The starting design is a nanobody modelled against a SnoaL-like domain-containing protein from Sordariomycetes fungi. It lays a hydrophobic stretch of its CDR3 loop against the target, with CDR2 and part of the framework alongside. All structures and binding effects described here come from computation, and none has been measured.

Target sequence: MDGSYSVQCPQDQSVHPDIVSFLQSFYSVSDTPGETEKYVDMFTEDATFVLASKKAAGHSEITTLRQGMWEAVASRKHQLFQIFPFGKGSDEVMLYGTVALQLKNGGSAEIDWAARAELVRSAAGGNYRFKYYQVYLDTGAAAAYKK

Starting nanobody: QVQLQESGGGLVAAGGSLRLSCAASGNSISGYLMGWYRQAPGKERELVASILVDGDTIYADSVKGRFTISRDNAKNTVYLAMASLKPEDTAVYYCAAAPEEQRLLFILIGNPFDYWGQGTQVTVSS

The predicted pose of the binder on its target:
Amino acid sequence: MDGSYSVQCPQDQSVHPDIVSFLQSFYSVSDTPGETEKYVDMFTEDATFVLASKKAAGHSEITTLRQGMWEAVASRKHQLFQIFPFGKGSDEVMLYGTVALQLKNGGSAEIDWAARAELVRSAAGGNYRFKYYQVYLDTGAAAAYKK
Amino acid sequence: QVQLQESGGGLVAAGGSLRLSCAASGNSISGYLMGWYRQAPGKERELVASILVDGDTIYADSVKGRFTISRDNAKNTVYLAMASLKPEDTAVYYCAAAPEEQRLLFILIGNPFDYWGQGTQVTVSS
């Protein structure tokens, strides 16, 4: 595993390649310690980010949520499985995968997740950003955590 | 609902020791993950230590080896023993609680806590 964020897309090209590239870049940034400004800039200024039961609206709250991601975690690595568009050419997609976590106390966790994303881009050829990003996962999955 | 009240703060010389207590009421803490946070003037609140229901602990790097979190479910109390105190440990210390079923959320984002105390001041003089 070479740090690639490979992901399976529909073969009919119903998901724009720039959306795929954006998502791969997002999880690479997500798994990199620090990089808080870069991470937050991947969201629009009025974006909504939901992680399980926690909601963050706008860059200030997303920054706080991002900082919390590293309080217990020493390292993390997402794997991406498949992307599902809401119709051909849609800027709304779902995807799912796993994330492996190494904890500061020596423990580990591996978590299954699914996400819904609504993406926007400024002008043609502009960068994509999240307008909405929600992660679904089971916070009560006791077997995911090991120490 | 659980209510939390910190105590044990005060002024202490550098190199000294202090023990904070967090007394809980309204519900038993036996099913809660518990944490200590601190906030110095002009800084963001940061995790100091946490303890899960099963006794597993997590410490901030800056306090590891110097601070010890513990819980006494029979007394419904959580403690933070602080040793080798430094001026940079000066802050308001807050106790926090969340249901244990939020443990993966804590691991993922560090902040599932819905219940907070009022805080206790710790001041470390040089």

Residues are numbered sequentially along each chain, not by an antibody scheme. In CDR3, R103 lies against target Y145, L104 against T139, A141 and A144, L105 against K54, and F106 against A72. The binder's I107, L108 and I109 meet a largely nonpolar surface, and the backbone of its G110 hydrogen-bonds to that of target G68. In CDR2, L52 and D56 engage target Y145, while T57 and I58 reach target N105. Framework residues Y37 and L47 meet target E71.

Each mutant is made from the best design so far, called the working design, and compared with it.

## Positions 104 and 110

What happens with L104Y+G110D in CDR3? The mutant is predicted to bind far worse and is dropped. It cannot be placed reliably on the target, so its contacts are unknown. Binder G110 sits close enough to bond with the backbone of target G68, which may leave no room for a charged side chain. The bulkier tyrosine could also be responsible.

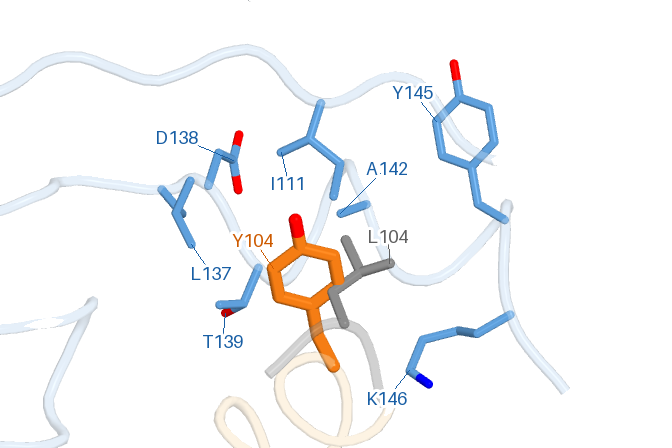
L104Y is shown near target T139, A142 and Y145, with the old side chain gray, the new one orange and target residues blue. The close-ups each come from a single predicted structure, whose polar contacts are dashed; some don't hold up in repeat predictions, and the text doesn't count them.

## Exchanging isomers

Does side-chain branching matter in L104I+I109L? Predicted binding is about the same, and the starting design stays. Binder residue 104 keeps target T139 and trades A141 and A144 for I111. Leucine at 109 meets target L51, K54, L65 and M69, just as isoleucine does, which suggests that these spots accept either shape.

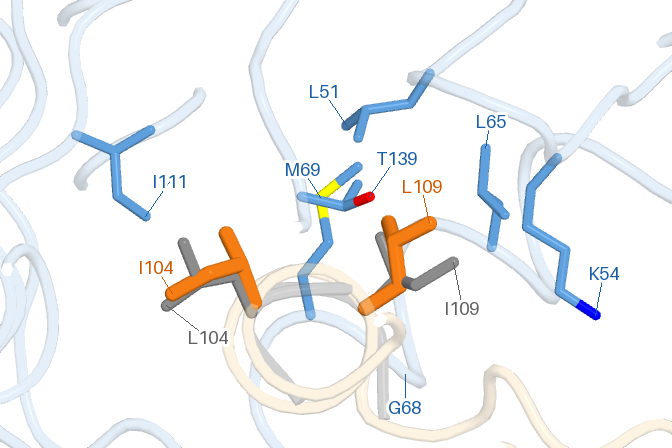
L104I+I109L is shown with target L51, K54, M69, I111 and T139.

## Positions 56 and 110

How does D56T+G110Y fare? The calculation strongly disfavors it and finds no dependable binding arrangement. The changes remove the aspartate that bonds to target Y145 and put a large ring in place of glycine. Both mutants that replace binder G110 fare badly, hinting at crowding, though neither tests that position alone.

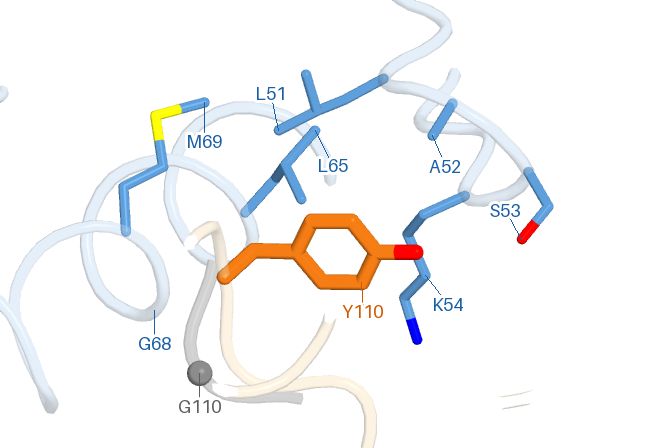
G110Y is shown beside target K54, L65, G68 and M69.

## Positions 107 and 108

What about the conservative CDR3 pair I107V+L108I? It is predicted to bind worse and is set aside. The shorter V107 keeps target Y145 but loses target L103, and residue 108 exchanges target L101 for L51. Binder L52 and D56 also lose their contacts with Y145, so the cost may extend into CDR2.

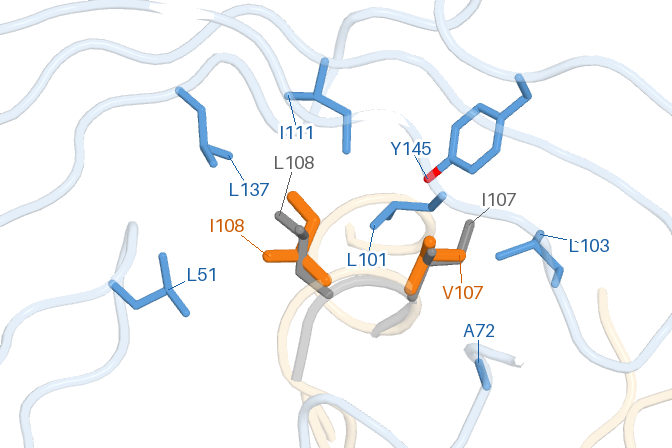
I107V+L108I is shown among target L51, L101, L103 and Y145.

## A longer acid in CDR2

Does one extra methylene, in D54E, make a difference? This mutant is predicted to bind better and becomes the working design. Binder D54 has no lasting contact with the target, whereas glutamate just grazes target Y145. The added reach may help, but so faint a contact hardly explains the gain, especially as binder Y37 loses its hydrogen bond to target E71.

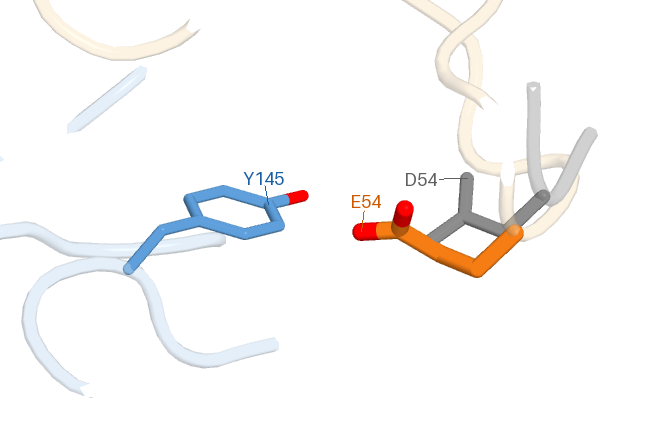
D54E is shown with target Y145.

## Positions 105 and 113

What follows from L105N+F113L in CDR3? The calculation disfavors the pair. In the working design, binder L105 brushes target L51, A52, S53 and T139. Asparagine instead hydrogen-bonds to S53 and rests against T139, but a new bond need not repay the cost of taking a polar group out of water. Binder residue 113 makes no steady target contact in either form, though it might influence the loop's shape.

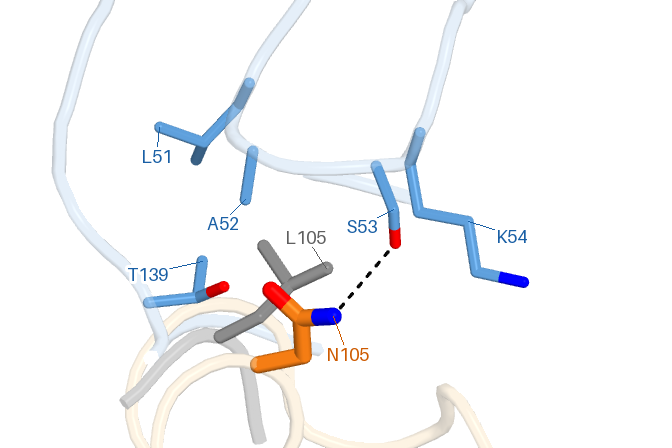
L105N is shown near target L51, A52, S53 and T139.

## Positions 107 and 114

How does I107V+D114E compare? It is predicted to bind worse. This time V107 keeps target L103 and loses Y145, while neither acid at 114 engages the target steadily. The backbone of binder N111 gains a bond to target K54, yet the mutant is not kept. In both mutants that carry it, V107 seems too short to span the partners that isoleucine reaches.

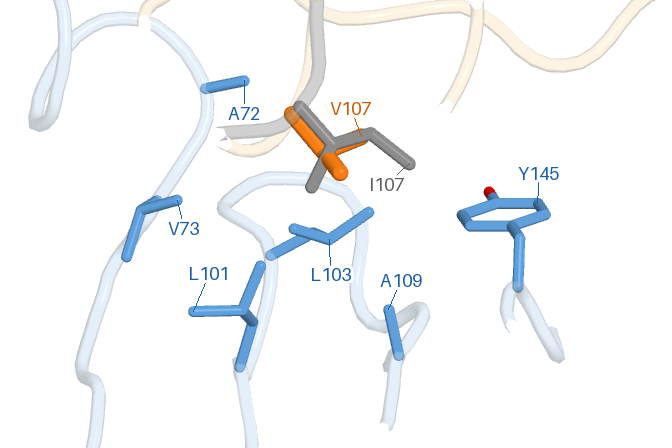
I107V is shown with target A72, L103 and Y145.

## Proline in CDR3

What does I107P do? Predicted binding is far worse, and no trustworthy model of the complex emerges. The change removes the side chain that bridges target L103 and Y145. Proline also restricts the backbone and lacks an amide hydrogen, so it may distort the loop.

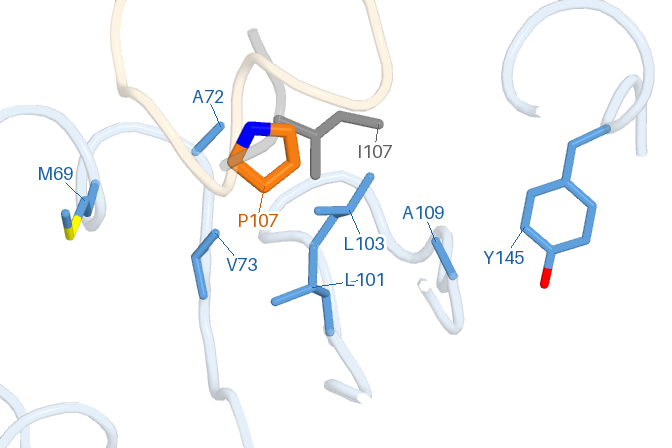
I107P is shown among target A72, V73, L103 and Y145.

## Positions 54 and 56

How does CDR2 respond to E54P+D56E? The pair is disfavored by the calculation, so the working design still carries only D54E. Proline gives up the light touch on target Y145. Residue 56 loses its hydrogen bond to Y145 and its contact with target K147, and only skims target N105. Binder L52 also leaves Y145 and binder L104 leaves target A141 and A144, suggesting a looser fit across this region.

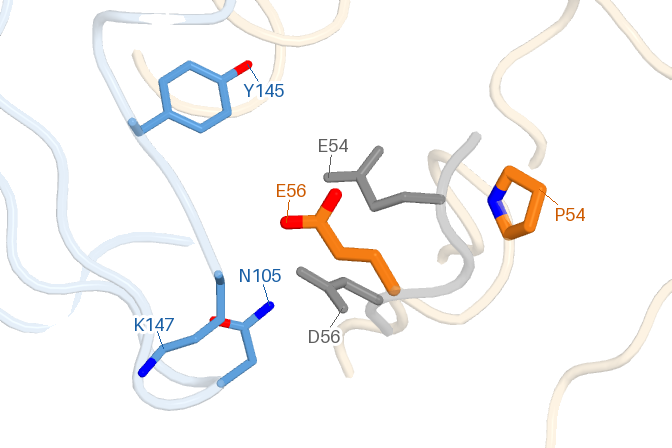
E54P+D56E is shown with target N105, Y145 and K147.

## Neighboring valines

What happens when L108V+I109V shortens adjacent CDR3 side chains? The calculation favors this mutant, and both changes are carried forward. V108 keeps target I111 but gives up L51 and L137. V109 keeps target L51 and K54, loses L65, and gains a backbone hydrogen bond with M69.

Nearby, the backbone of binder G110 switches its bond from target G68 to K54, and binder Y37 regains its bond to target E71. Smaller side chains may let the loop settle differently, though neither valine can be credited alone.

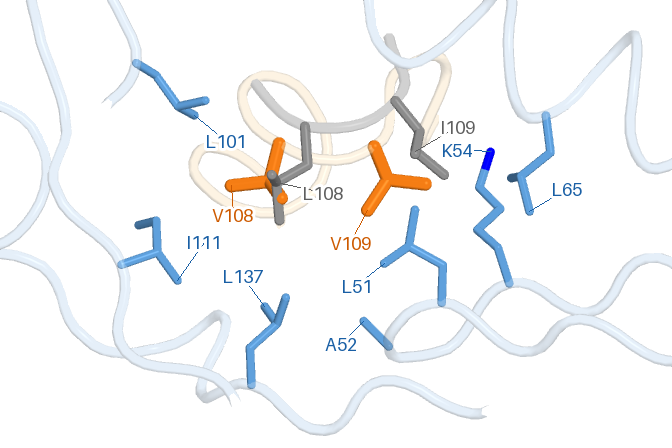
L108V+I109V is shown among target L51, K54, L65, I111 and L137.

## Positions 56 and 103

What is the effect of removing two charges with D56S+R103L? The mutant is predicted to bind better and becomes the working design. Serine leaves target Y145, hydrogen-bonds to target N105 and touches K147, while binder E54 takes over bonding to Y145. The new leucine lies against Y145, which the arginine only grazes in the preceding design.

Binder L52, T57 and K64 lose contacts, but I58 gains target K104 and V108 gains L137. A nonpolar neighbor for the tyrosine ring and the rearranged hydrogen bonds are both plausible sources of the gain.

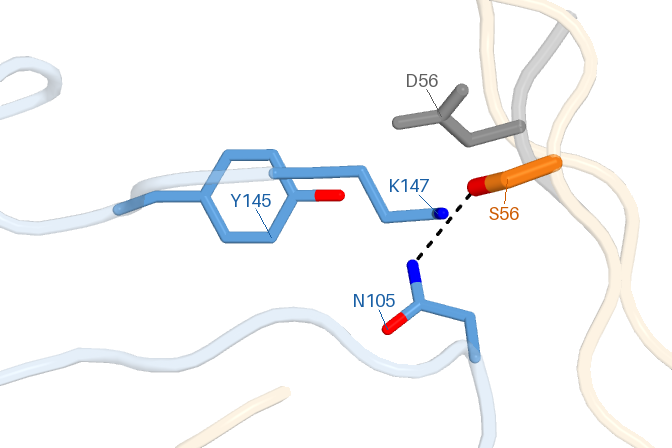
D56S is shown with target N105, Y145 and K147.

## An added methyl group

Does S56T matter? The calculation finds little to choose between the two, and serine stays. Threonine keeps the hydrogen bond to target N105, while the contact with target K147 passes to binder E54. Either small hydroxyl side chain appears to serve.

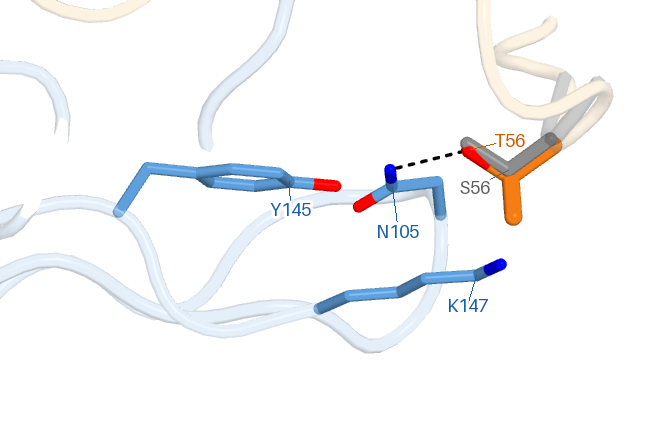
S56T is shown beside target N105, Y145 and K147.

## A ring at position 103

How does the binder fare with L103Y? It is predicted to bind worse, so leucine remains. The tyrosine contacts target K146 instead of Y145, and binder E54 loses its bond to Y145. Binder L104 and L105 also lose target A141 and T139, respectively. The larger ring may not fit where leucine does, unsettling its neighbors.

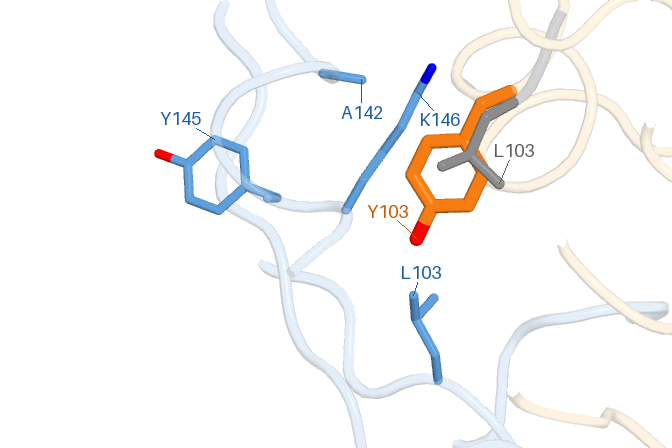
Binder change L103Y is shown near target A142, Y145 and K146.

## An acid at position 107

What comes of I107D? The calculation strongly disfavors it and cannot settle on a reliable placement. Isoleucine here lies against target L103 and the ring of Y145. Aspartate probably loses that hydrophobic contact and brings a charge that is costly to bury.

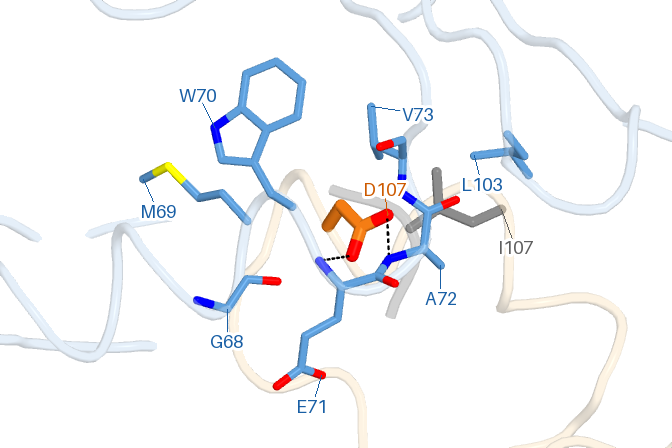
I107D is shown among target M69, A72, V73 and L103.

## Positions 106 and 108

What if F106V+V108Y moves the aromatic bulk along CDR3? This mutant is predicted to bind far worse. V106 retains only a faint contact with target A72. Y108 keeps target I111, loses L137, reaches V99 and L101, and hydrogen-bonds to H78. Despite these and other new contacts, binder E54 and S56 lose their bonds to target Y145 and N105. The tyrosine may shift the whole binder, although losing the phenylalanine could matter as much.

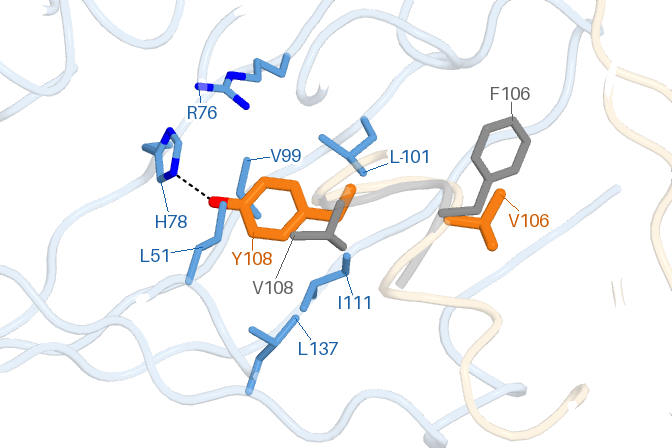
F106V+V108Y is shown with target H78, V99, L101, I111 and L137.

## Positions 56 and 109

What happens when S56D+V109I restores two starting residues? The calculation disfavors the pair, and the working design stands. I109 regains target L65 but loses the backbone bond with M69. D56 returns from target N105 to Y145, and binder E54 loses its own bond there, as though the acids compete. The separate effects of the two changes remain unknown.

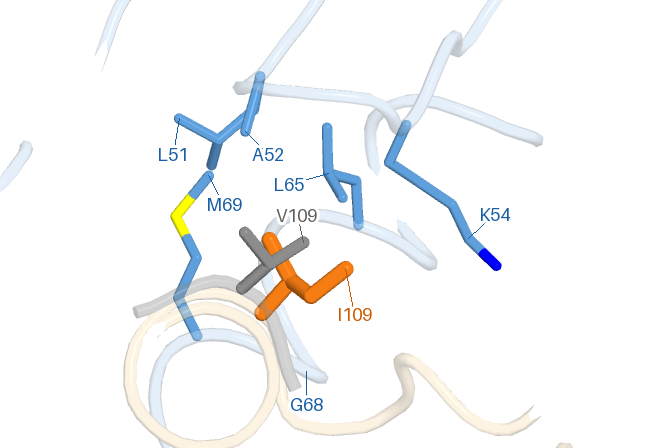
V109I is shown with target L51, K54, L65 and M69.

## The resulting design

The best design overall carries D54E+D56S+R103L+L108V+I109V. It is predicted to bind far better than the starting nanobody, and its interface is modelled with confidence.

Final nanobody: QVQLQESGGGLVAAGGSLRLSCAASGNSISGYLMGWYRQAPGKERELVASILVEGSTIYADSVKGRFTISRDNAKNTVYLAMASLKPEDTAVYYCAAAPEEQLLLFIVVGNPFDYWGQGTQVTVSS

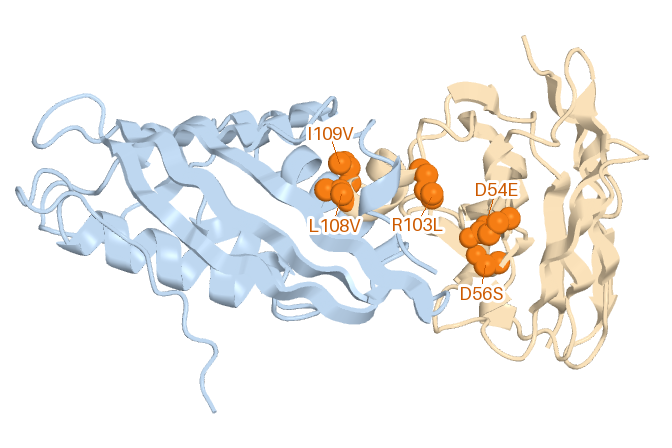
The whole final complex is shown with the target pale blue, the binder pale orange and the side chains that differ from the start as orange spheres.

## What this target wants

The predictions favor a hydrophobic CDR3 with closely matched side-chain sizes. Binder L103 and I107 lie against target Y145, with I107 also reaching target L103. Binder L104 and L105 cover target T139, and F106 meets target A72. Valines are favored as a pair at 108 and 109, where they contact target I111, L137, L51 and K54 while the loop's backbone bonds to M69.

Around this core, the favored polar arrangement has binder E54 bonding to target Y145 and serine or threonine at 56 bonding to target N105. Framework Y37 and L47 remain against target E71.

The calculations argue most directly against proline or aspartate at binder position 107 and tyrosine at 103. Paired changes also suggest avoiding valine at 107, a charged or bulky replacement for G110, and moving the aromatic ring from 106 to 108. An added hydrogen bond is not enough by itself to improve predicted binding, so each change is best judged by how CDR2 and CDR3 then sit on the target together.